# Fitting a nanobody to the helices of an MPN domain

A helical surface that mixes hydrophobic and charged side chains poses a double problem: a binder must cover the greasy patches while giving the nearby charges partners or leaving them in water. Here that surface belongs to an MPN domain-containing protein from Sorangium cellulosum, and the binder is a nanobody. All structures and effects described come from computational prediction, not measurement.

Target sequence: MRRRGRAPAEGLPSARVARTLGPRLASLVHEELWIAALDAHGRVRETRLLARGSDDALYVGRSTVLRRALDMAAHSFVLAHNHPSGDPTPTREDEAMTLELRHVGSELQVPLTAHVIVTPSGRYAAVHE

Starting nanobody: QVQLQESGGGLVQAGGSLRLSCAASGITFRGNVLAWYRQTPGKQRERIAIIIEDGLARYVDSVKGRFTISRDDAKNTMYLQMNSLIPEDTAVYYCNLSEYVGGPATKFWGRGTQVTVSS

Backbone model:
């Protein structure tokens, strides 16, 4: 046996997180926002719920997201949430949040690498990927 | 006009402490990302500490445990408490503000304040 250490994760970060969280998010009738902490090899190490809402007015502040990523000792992170409507199209709010977190996360050296929207069919879209 | 002004620099003996301040006019700190940078002779400017709106802060390893960044948004002022200073901390220290308006940051800089640590 040559080696049993961790290999780099395969595929896009969005696809890896969609495989991990997709089944849960696709089954929900309300929105949930989750964070996935990735290790230095890009593997999903841990996922946590950030927020749960009964409508699409769920707001999570930029500092709340970044504090959670740091608390999880993330090397980088991915956000995932669902659209129970079945429309994977990012809202303007989804796009704005993703851009700000990408920039500020990079400044804090805990970058946002993807933001995934999951629909009931299990299909997903990545914001600005 | 946006202006950032550092103060509190000077000469200090190794093992000593200094507190730097940065005050702003023409822009509010609330909601913006703040940082301290320093530049040593012959080297590129480096960010040593960063702080966001709710006080979440990060540091480079060389200052971690010795330096503390803080902000007081009501006074529109940012601070850097520098303890256990060593000669390698000698540099010009710059206040930085990054403003995000739906895109890449617009960065604003102070003129810098000299810190000199003697052995």
């Amino acid at each position: 046996m040559r080696r049993r250490g961790r290999a780099p994760a395969e595929g896009l970060p969005s696809a890896r997180v969609a495989r991990t969280l997709g089944p849960r998010l696709a089954s929900l009738v309300h929105e949930e926002l989750w964070i996935a902490a990735l290790d230095a090899h890009g593997r999903v190490r841990e996922t946590r719920l950030l927020a749960r809402g009964s409508d699409d007015a769920l707001y999570v502040g930029r500092s709340t997201v970044l504090r959670r990523a740091l608390d999880m000792a993330a090397h980088s992170f991915v956000l995932a949430h669902n659209h129970p409507s079945g429309d994977p199209t990012p809202t303007r709010e989804d796009e704005a949040m993703t851009l700000e977190l990408r920039h500020v996360g990079s400044e804090l050296q805990v970058p946002l690498t993807a933001h995934v929207i999951v629909t009931p069919s299990g299909r997903y879209a990545a914001v600005h990927e | 006009q946006v202006q950032l002004q550092e103060s509190g620099g000077g000469l200090v003996q190794a093992g000593g402490s200094l507190r730097l301040s940065c005050a702003a006019s023409g822009i509010t700190f609330r909601g913006n990302v703040l940082a301290w940078y320093r530049q040593t002779p012959g080297k590129q400017r480096e960010r040593i500490a960063i702080i966001i709106e709710d006080g979440l802060a990060r540091y480079v390893d060389s200052v971690k445990g010795r330096f503390t960044i803080s902000r007081d948004d009501a006074k529109n002022t940012m601070y850097l408490q520098m303890n256990s200073l060593i000669p390698e901390d000698t540099a010009v220290y710059y206040c930085n503000l990054s403003e995000y308006v739906g895109g890449p940051a617009t960065k604003f800089w102070g003129r810098g304040t000299q810190v000199t640590v003697s052995s």

Numbering is sequential along each chain, with no antibody scheme. One stretch of the target offers R62, S63, L66, R67 and L70, and another offers E100, H103, V104, E107 and L108. Each candidate makes swaps in the running best, initially the starting nanobody, and is compared with it.

## 1. I52L+L56I

In the binder's CDR2, I52 packs against target S63 and L108, while L56 rests on target L66, R67 and L70. The candidate is a far poorer predicted binder, with no reliable pose. Both swaps preserve size and hydrophobicity and only move a branch point, so shape probably matters at one position or both.

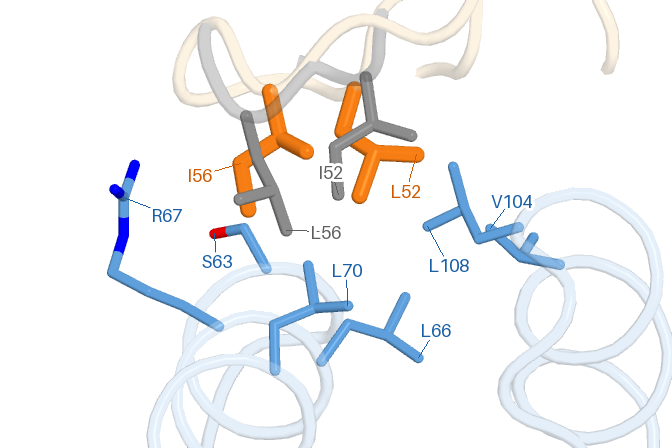
I52L+L56I beside target S63, L66, R67 and L108, with old side chains gray, new ones orange and target residues blue. The close-ups each come from a single predicted structure, whose polar contacts are dashed; a bond that most other predictions lack is treated as absent in the text.

## 2. I50V+L56R

Binder I50, also in CDR2, lies against target E107, and L56 covers target L66, R67 and L70. These swaps are predicted to destabilize the complex severely, leaving its geometry uncertain. Arginine would bring positive charge near target R67, and valine offers less packing surface; either could be responsible.

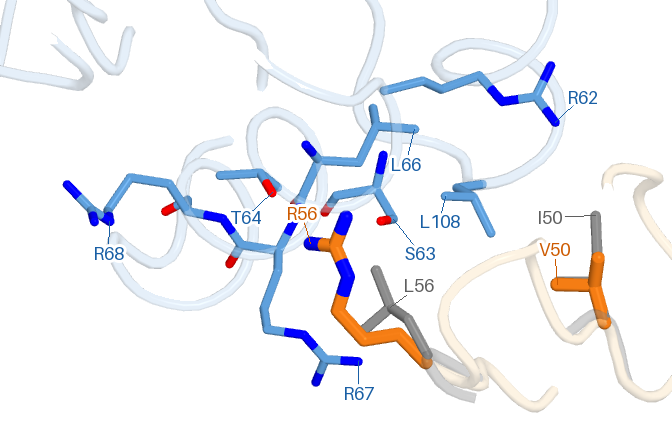
I50V+L56R laid onto the earlier pose, near target S63, L66, R67 and L108.

## 3. D54Y+G102A

D54 in CDR2 hydrogen-bonds to target S63 and forms a salt bridge with target R67. G102 in CDR3 only grazes target L99 and E100. The result is a poorer predicted binder without a dependable pose. Tyrosine gives up the charge pairing and alanine restricts the loop backbone, but their effects cannot be separated.

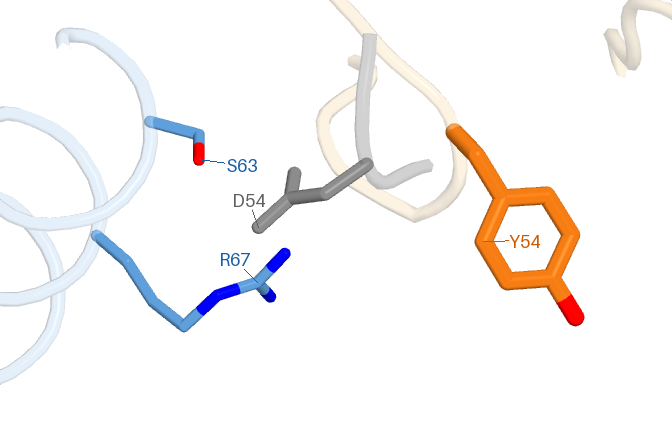
D54Y with target S63 and R67.

## 4. G31Q+L56I

G31 in CDR1 makes a backbone hydrogen bond to target R62, and L56 sits on target L66, R67 and L70. This pair is predicted to stabilize the complex and becomes the running best.

Q31 keeps the backbone bond, I56 packs against target S63 and R67, and binder I52 shifts from target S63 to V104. The branched isoleucine may seat CDR2 better, although Q31 could equally contribute. Since L56I is tolerated here, I52L becomes the likelier liability in candidate 1.

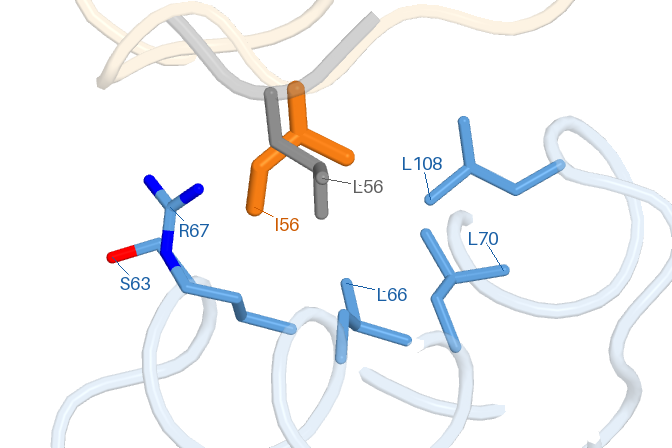
L56I among target S63, L66, R67, L70 and L108.

## 5. E99K

Binder E99, in CDR3, has no lasting contact with the target. Reversing its charge gives a better predicted binder, and K99 is carried forward.

The lysine makes no steady contact either. Elsewhere, binder I56 picks up target L66, I52 returns to target S63, and Y100 returns to target V104. These shifts do not clearly explain the gain, which may reflect altered loop conformation or overall charge.

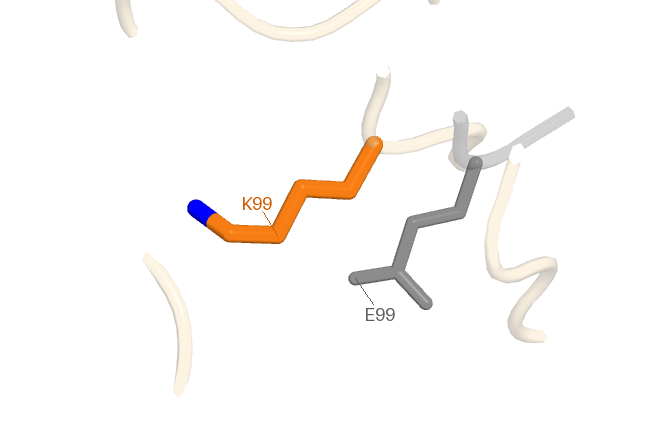
E99K, with no target residue close enough to draw.

## 6. I56S

Binder I56 now packs against target S63, L66 and R67. Serine is predicted to destabilize the complex greatly, and no trustworthy pose emerges. A small polar side chain probably cannot cover the leucine and the hydrocarbon stem of the arginine, as both isoleucine and leucine do.

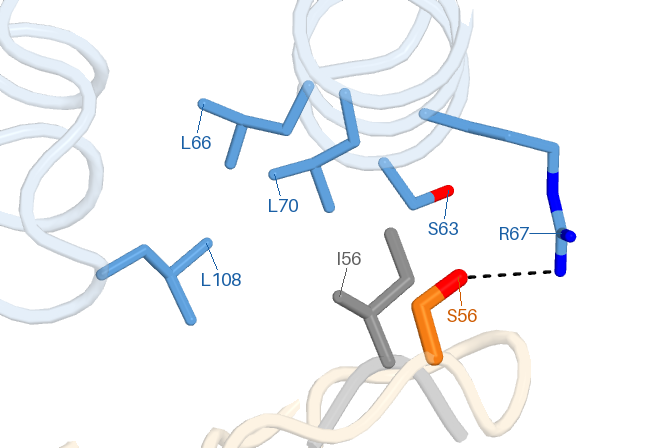
I56S beside target S63, L66, R67, L70 and L108.

## 7. A57T+V101R

A57 in CDR2 makes no steady contact, and V101 in CDR3 just brushes target E100. Together the swaps yield a poorer predicted binder.

T57 also stays clear of the target. R101 packs against target E100 and forms a salt bridge with it, but approaches the like charge of target R62. Binder Q31 and E53 both lose their bonds to R62. That disruption may outweigh the new bridge, though it cannot be assigned to either swap.

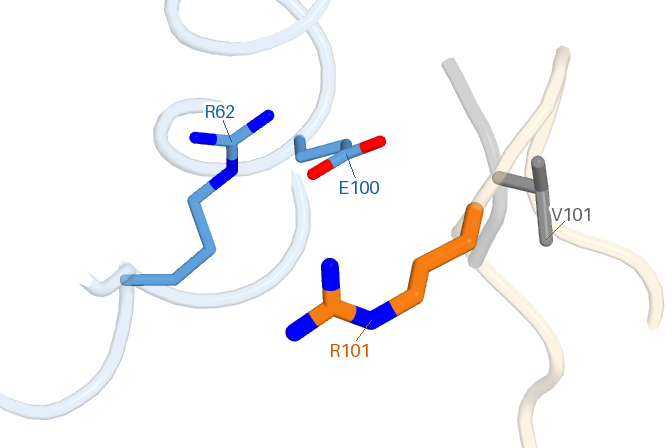
V101R with target R62 and E100.

## 8. R58A

R58 in CDR2 packs on target L108 and hydrogen-bonds to its backbone. Trimming it to alanine makes a much poorer predicted binder.

A58 still touches L108, but the hydrogen bond is gone. Binder D54 trades its hydrogen bonds to target S63 and R67 for a salt bridge with R67, and V33 loses target V104. Arginine's long reach to the backbone appears to hold the wider interface in register.

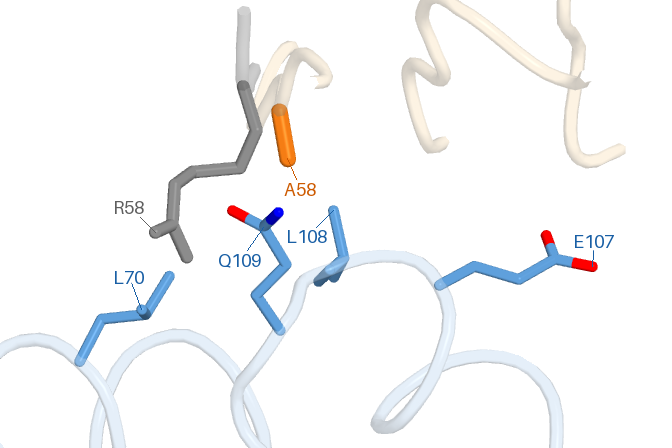
R58A near target L70, E107, L108 and Q109.

## 9. Q31G+I56L

Binder Q31 bonds through its backbone to target R62, and I56 lies on target S63, L66 and R67. Restoring both starting residues, with K99 retained, is predicted to destabilize the complex.

G31 keeps the backbone bond and L56 moves back toward target L70, while binder I52 loses target L108 and D54 loses its backbone bond to target R67. This supports candidate 4 and suggests better CDR2 seating with the Q31 and I56 pair, again without isolating either.

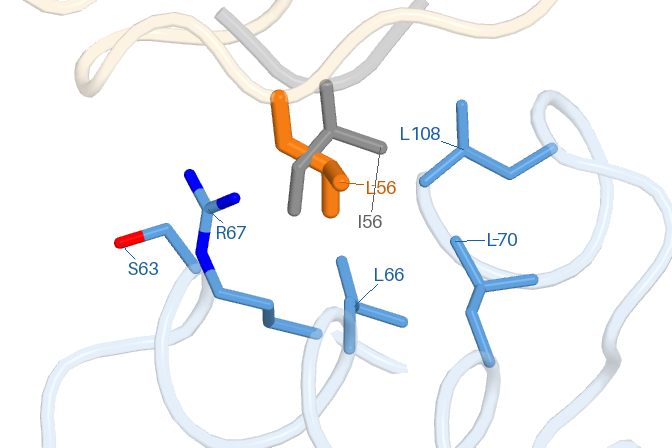
I56L among target S63, L66, R67, L70 and L108.

## 10. G102D

In the running best, binder G102 makes a backbone hydrogen bond to target E100. The aspartate variant is a far poorer predicted binder.

D102 has no steady target contact, and binder E53 slips off target S63. The turn may need glycine's flexibility, and a carboxylate may also be repelled by target E100.

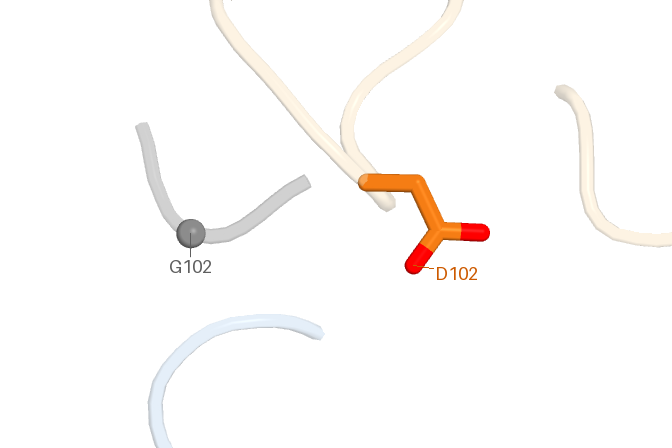
G102D, with the old binder laid onto the new pose and no target residue close enough to draw.

## 11. I52Y+I56M

Binder I52 contacts target S63 and L108, and I56 contacts target S63, L66 and R67. A large destabilization is predicted, with no convincing placement of the nanobody. Tyrosine may be too bulky between the helices, or flexible methionine may pack less neatly than a branched side chain.

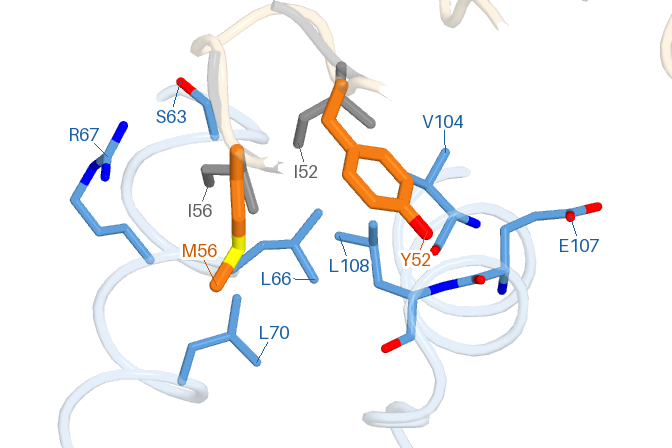
I52Y+I56M laid onto the earlier pose, near target S63, L66, R67, V104 and L108.

## 12. R58Q+G103T

Binder R58 holds target L108 by packing and a hydrogen bond to its backbone, while G103 in CDR3 skims target L99, E100 and H103. This candidate is a much poorer predicted binder.

Q58 keeps the packing but not the bond, and T103 makes no steady contact. Glutamine can donate hydrogen bonds but may be too short here. The loss echoes R58A, although threonine could also strain the loop.

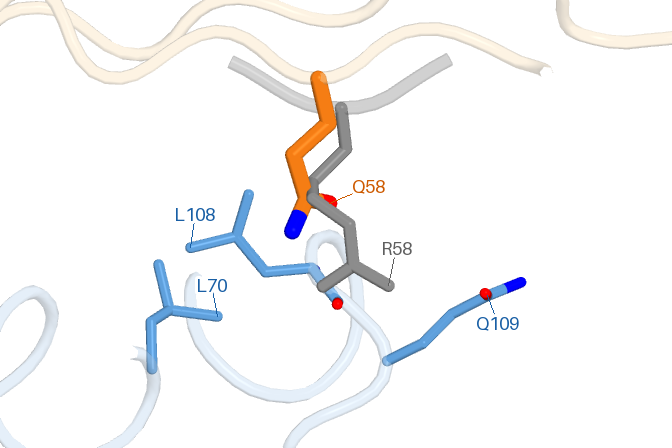
R58Q near target L70, L108 and Q109.

## 13. Y100L

Binder Y100, in CDR3, packs against target H103 and V104 and hydrogen-bonds to target E107. Leucine is predicted to destabilize the complex sharply, and the pose becomes unreliable. A purely aliphatic side chain may be ill suited to this partly polar patch, though the swap does not show which lost feature matters.

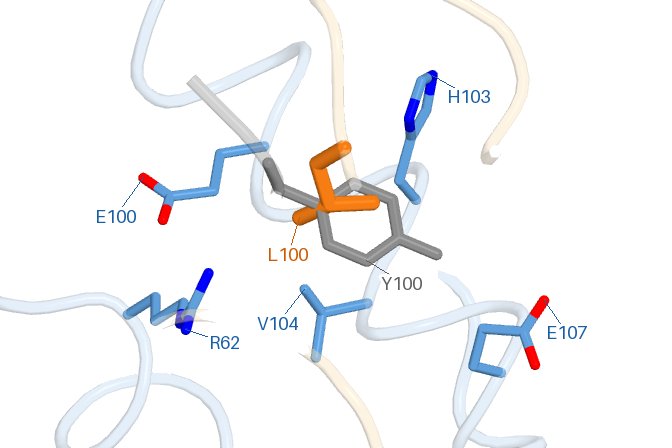
Y100L beside target E100, H103, V104 and E107.

## 14. R58G+K107R

R58 grips the side chain and backbone of target L108, and binder K107 in CDR3 only lightly touches target E107. The swaps produce a far poorer predicted binder.

G58 scarcely reaches L108, and R107 has no steady contact. Binder V33 loses target V104, I52 loses L108, and Y100 loses its hydrogen bond to E107. Removing R58 is the likely cause, given R58A, but K107R may add to it.

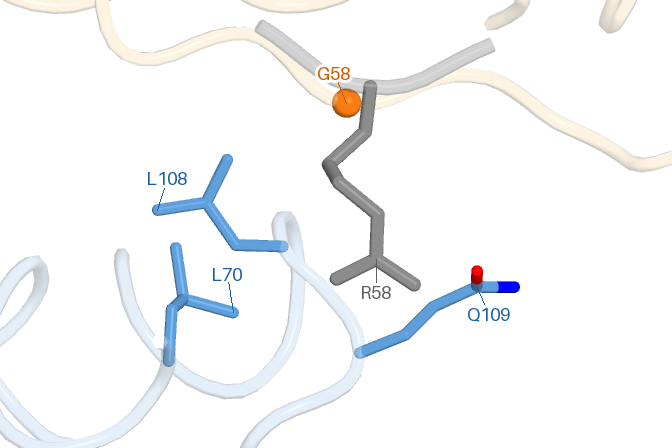
R58G near target L70, L108 and Q109.

## 15. V33D+E53Q

V33 in CDR1 packs on target V104. E53 in CDR2 forms a salt bridge with target R62 and leans on S63. The pair is predicted to destabilize the complex heavily, and no firm pose results. Placing a carboxylate against valine and neutralizing a salt bridge are both plausible costs.

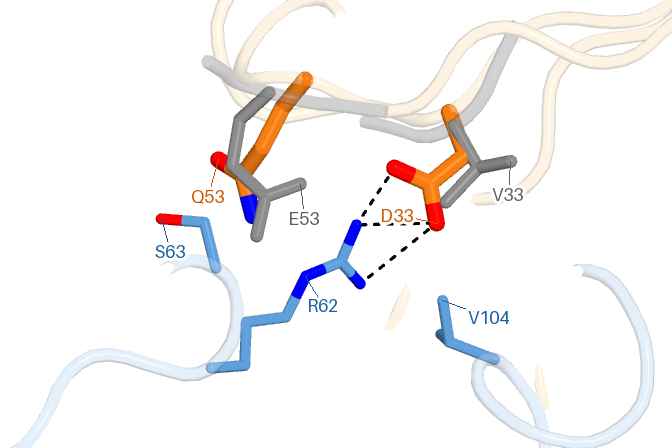
V33D+E53Q with target R62, S63 and V104.

## 16. Y100E+P104Y

Binder Y100 engages target H103, V104 and E107, while P104 in CDR3 sits at the fringe of target H103. Predicted binding is essentially unchanged, and the running best stays.

The binder's new E100 packs on target H103, and Y104 makes no steady contact. Binder S98 gains a hydrogen bond to H103, V33 reaches target E107, and I52, E53 and I56 all leave target S63. Rearrangement seems to compensate, so tyrosine at 100 is not indispensable in this combination.

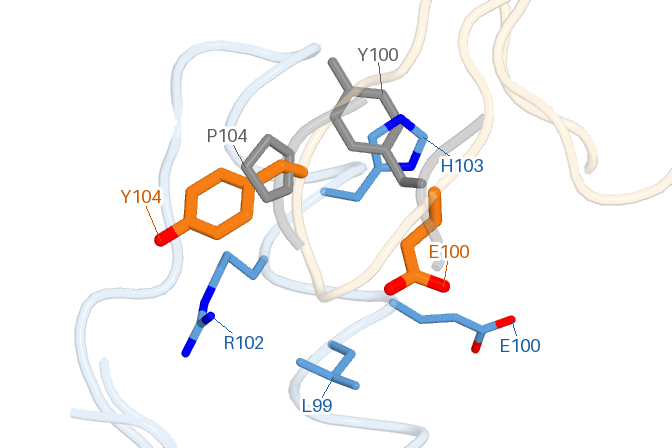
Y100E+P104Y, with the old binder laid onto the new pose, near target L99, E100, R102 and H103.

## 17. R30S+V101R

R30 in CDR1 has no steady target contact, and binder V101 lightly meets target E100. The candidate is a better predicted binder and becomes the running best.

S30 makes no steady contact. R101 packs on target E100 without a salt bridge and again lies near target R62, but this time binder Q31 and E53 keep their bonds to R62. Binder I52 gains target V104, and Y100 adds packing on target E107. Removing R30's positive charge may make R101 easier to accommodate. Alternatively, A57T may have been the liability in candidate 7, since V101R is never tested alone.

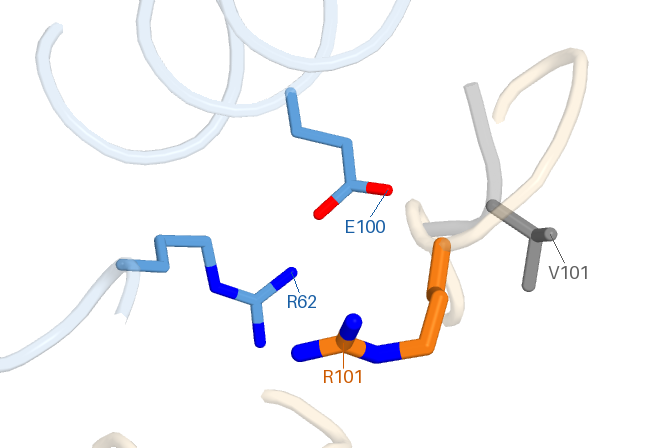
V101R between target R62 and E100.

## The resulting design

The best design overall is candidate 17, which carries R30S+G31Q+L56I+E99K+V101R. It is a far better predicted binder than the start, with a moderately confident modelled interface.

Final nanobody: QVQLQESGGGLVQAGGSLRLSCAASGITFSQNVLAWYRQTPGKQRERIAIIIEDGIARYVDSVKGRFTISRDDAKNTMYLQMNSLIPEDTAVYYCNLSKYRGGPATKFWGRGTQVTVSS

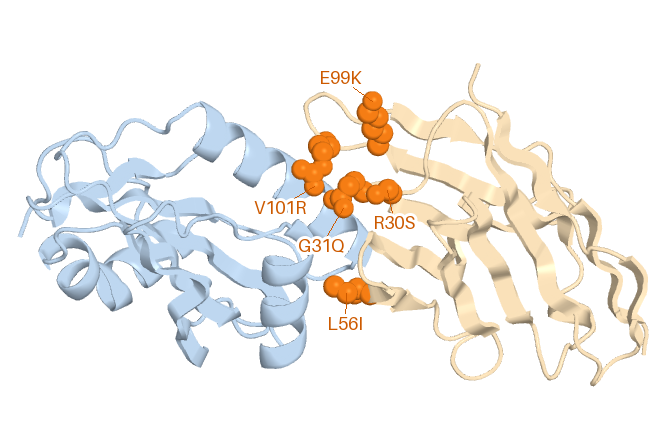
The final complex, with the target pale blue, the binder pale orange and side chains that differ from the start as orange spheres.

## What this target wants

The predictions favor a CDR2 that spans both helical stretches. Its best-supported features are arginine at binder position 58, reaching the backbone of target L108, and a branched hydrophobic residue at 56, against target S63 and R67. Isoleucine at 56 is preferred when paired with Q31. Paired swaps also argue for keeping I52, and for acidic E53 and D54 facing target R62, S63 and R67.

On the second stretch, binder V33 covers target V104, while I50, K107 and framework R47 surround target E107. Binder Y100 spans target H103, V104 and E107; glutamate matches it when accompanied by P104Y. The predictions also favor glycine at 102, lysine at 99 despite its lack of direct contact, and R101 together with S30.

The swaps to avoid most clearly are shortening R58, serine at 56, leucine at 100 and aspartate at 102. Even conservative changes in CDR2 call for caution, and a new salt bridge is no guarantee of better predicted binding when existing bonds are lost alongside it.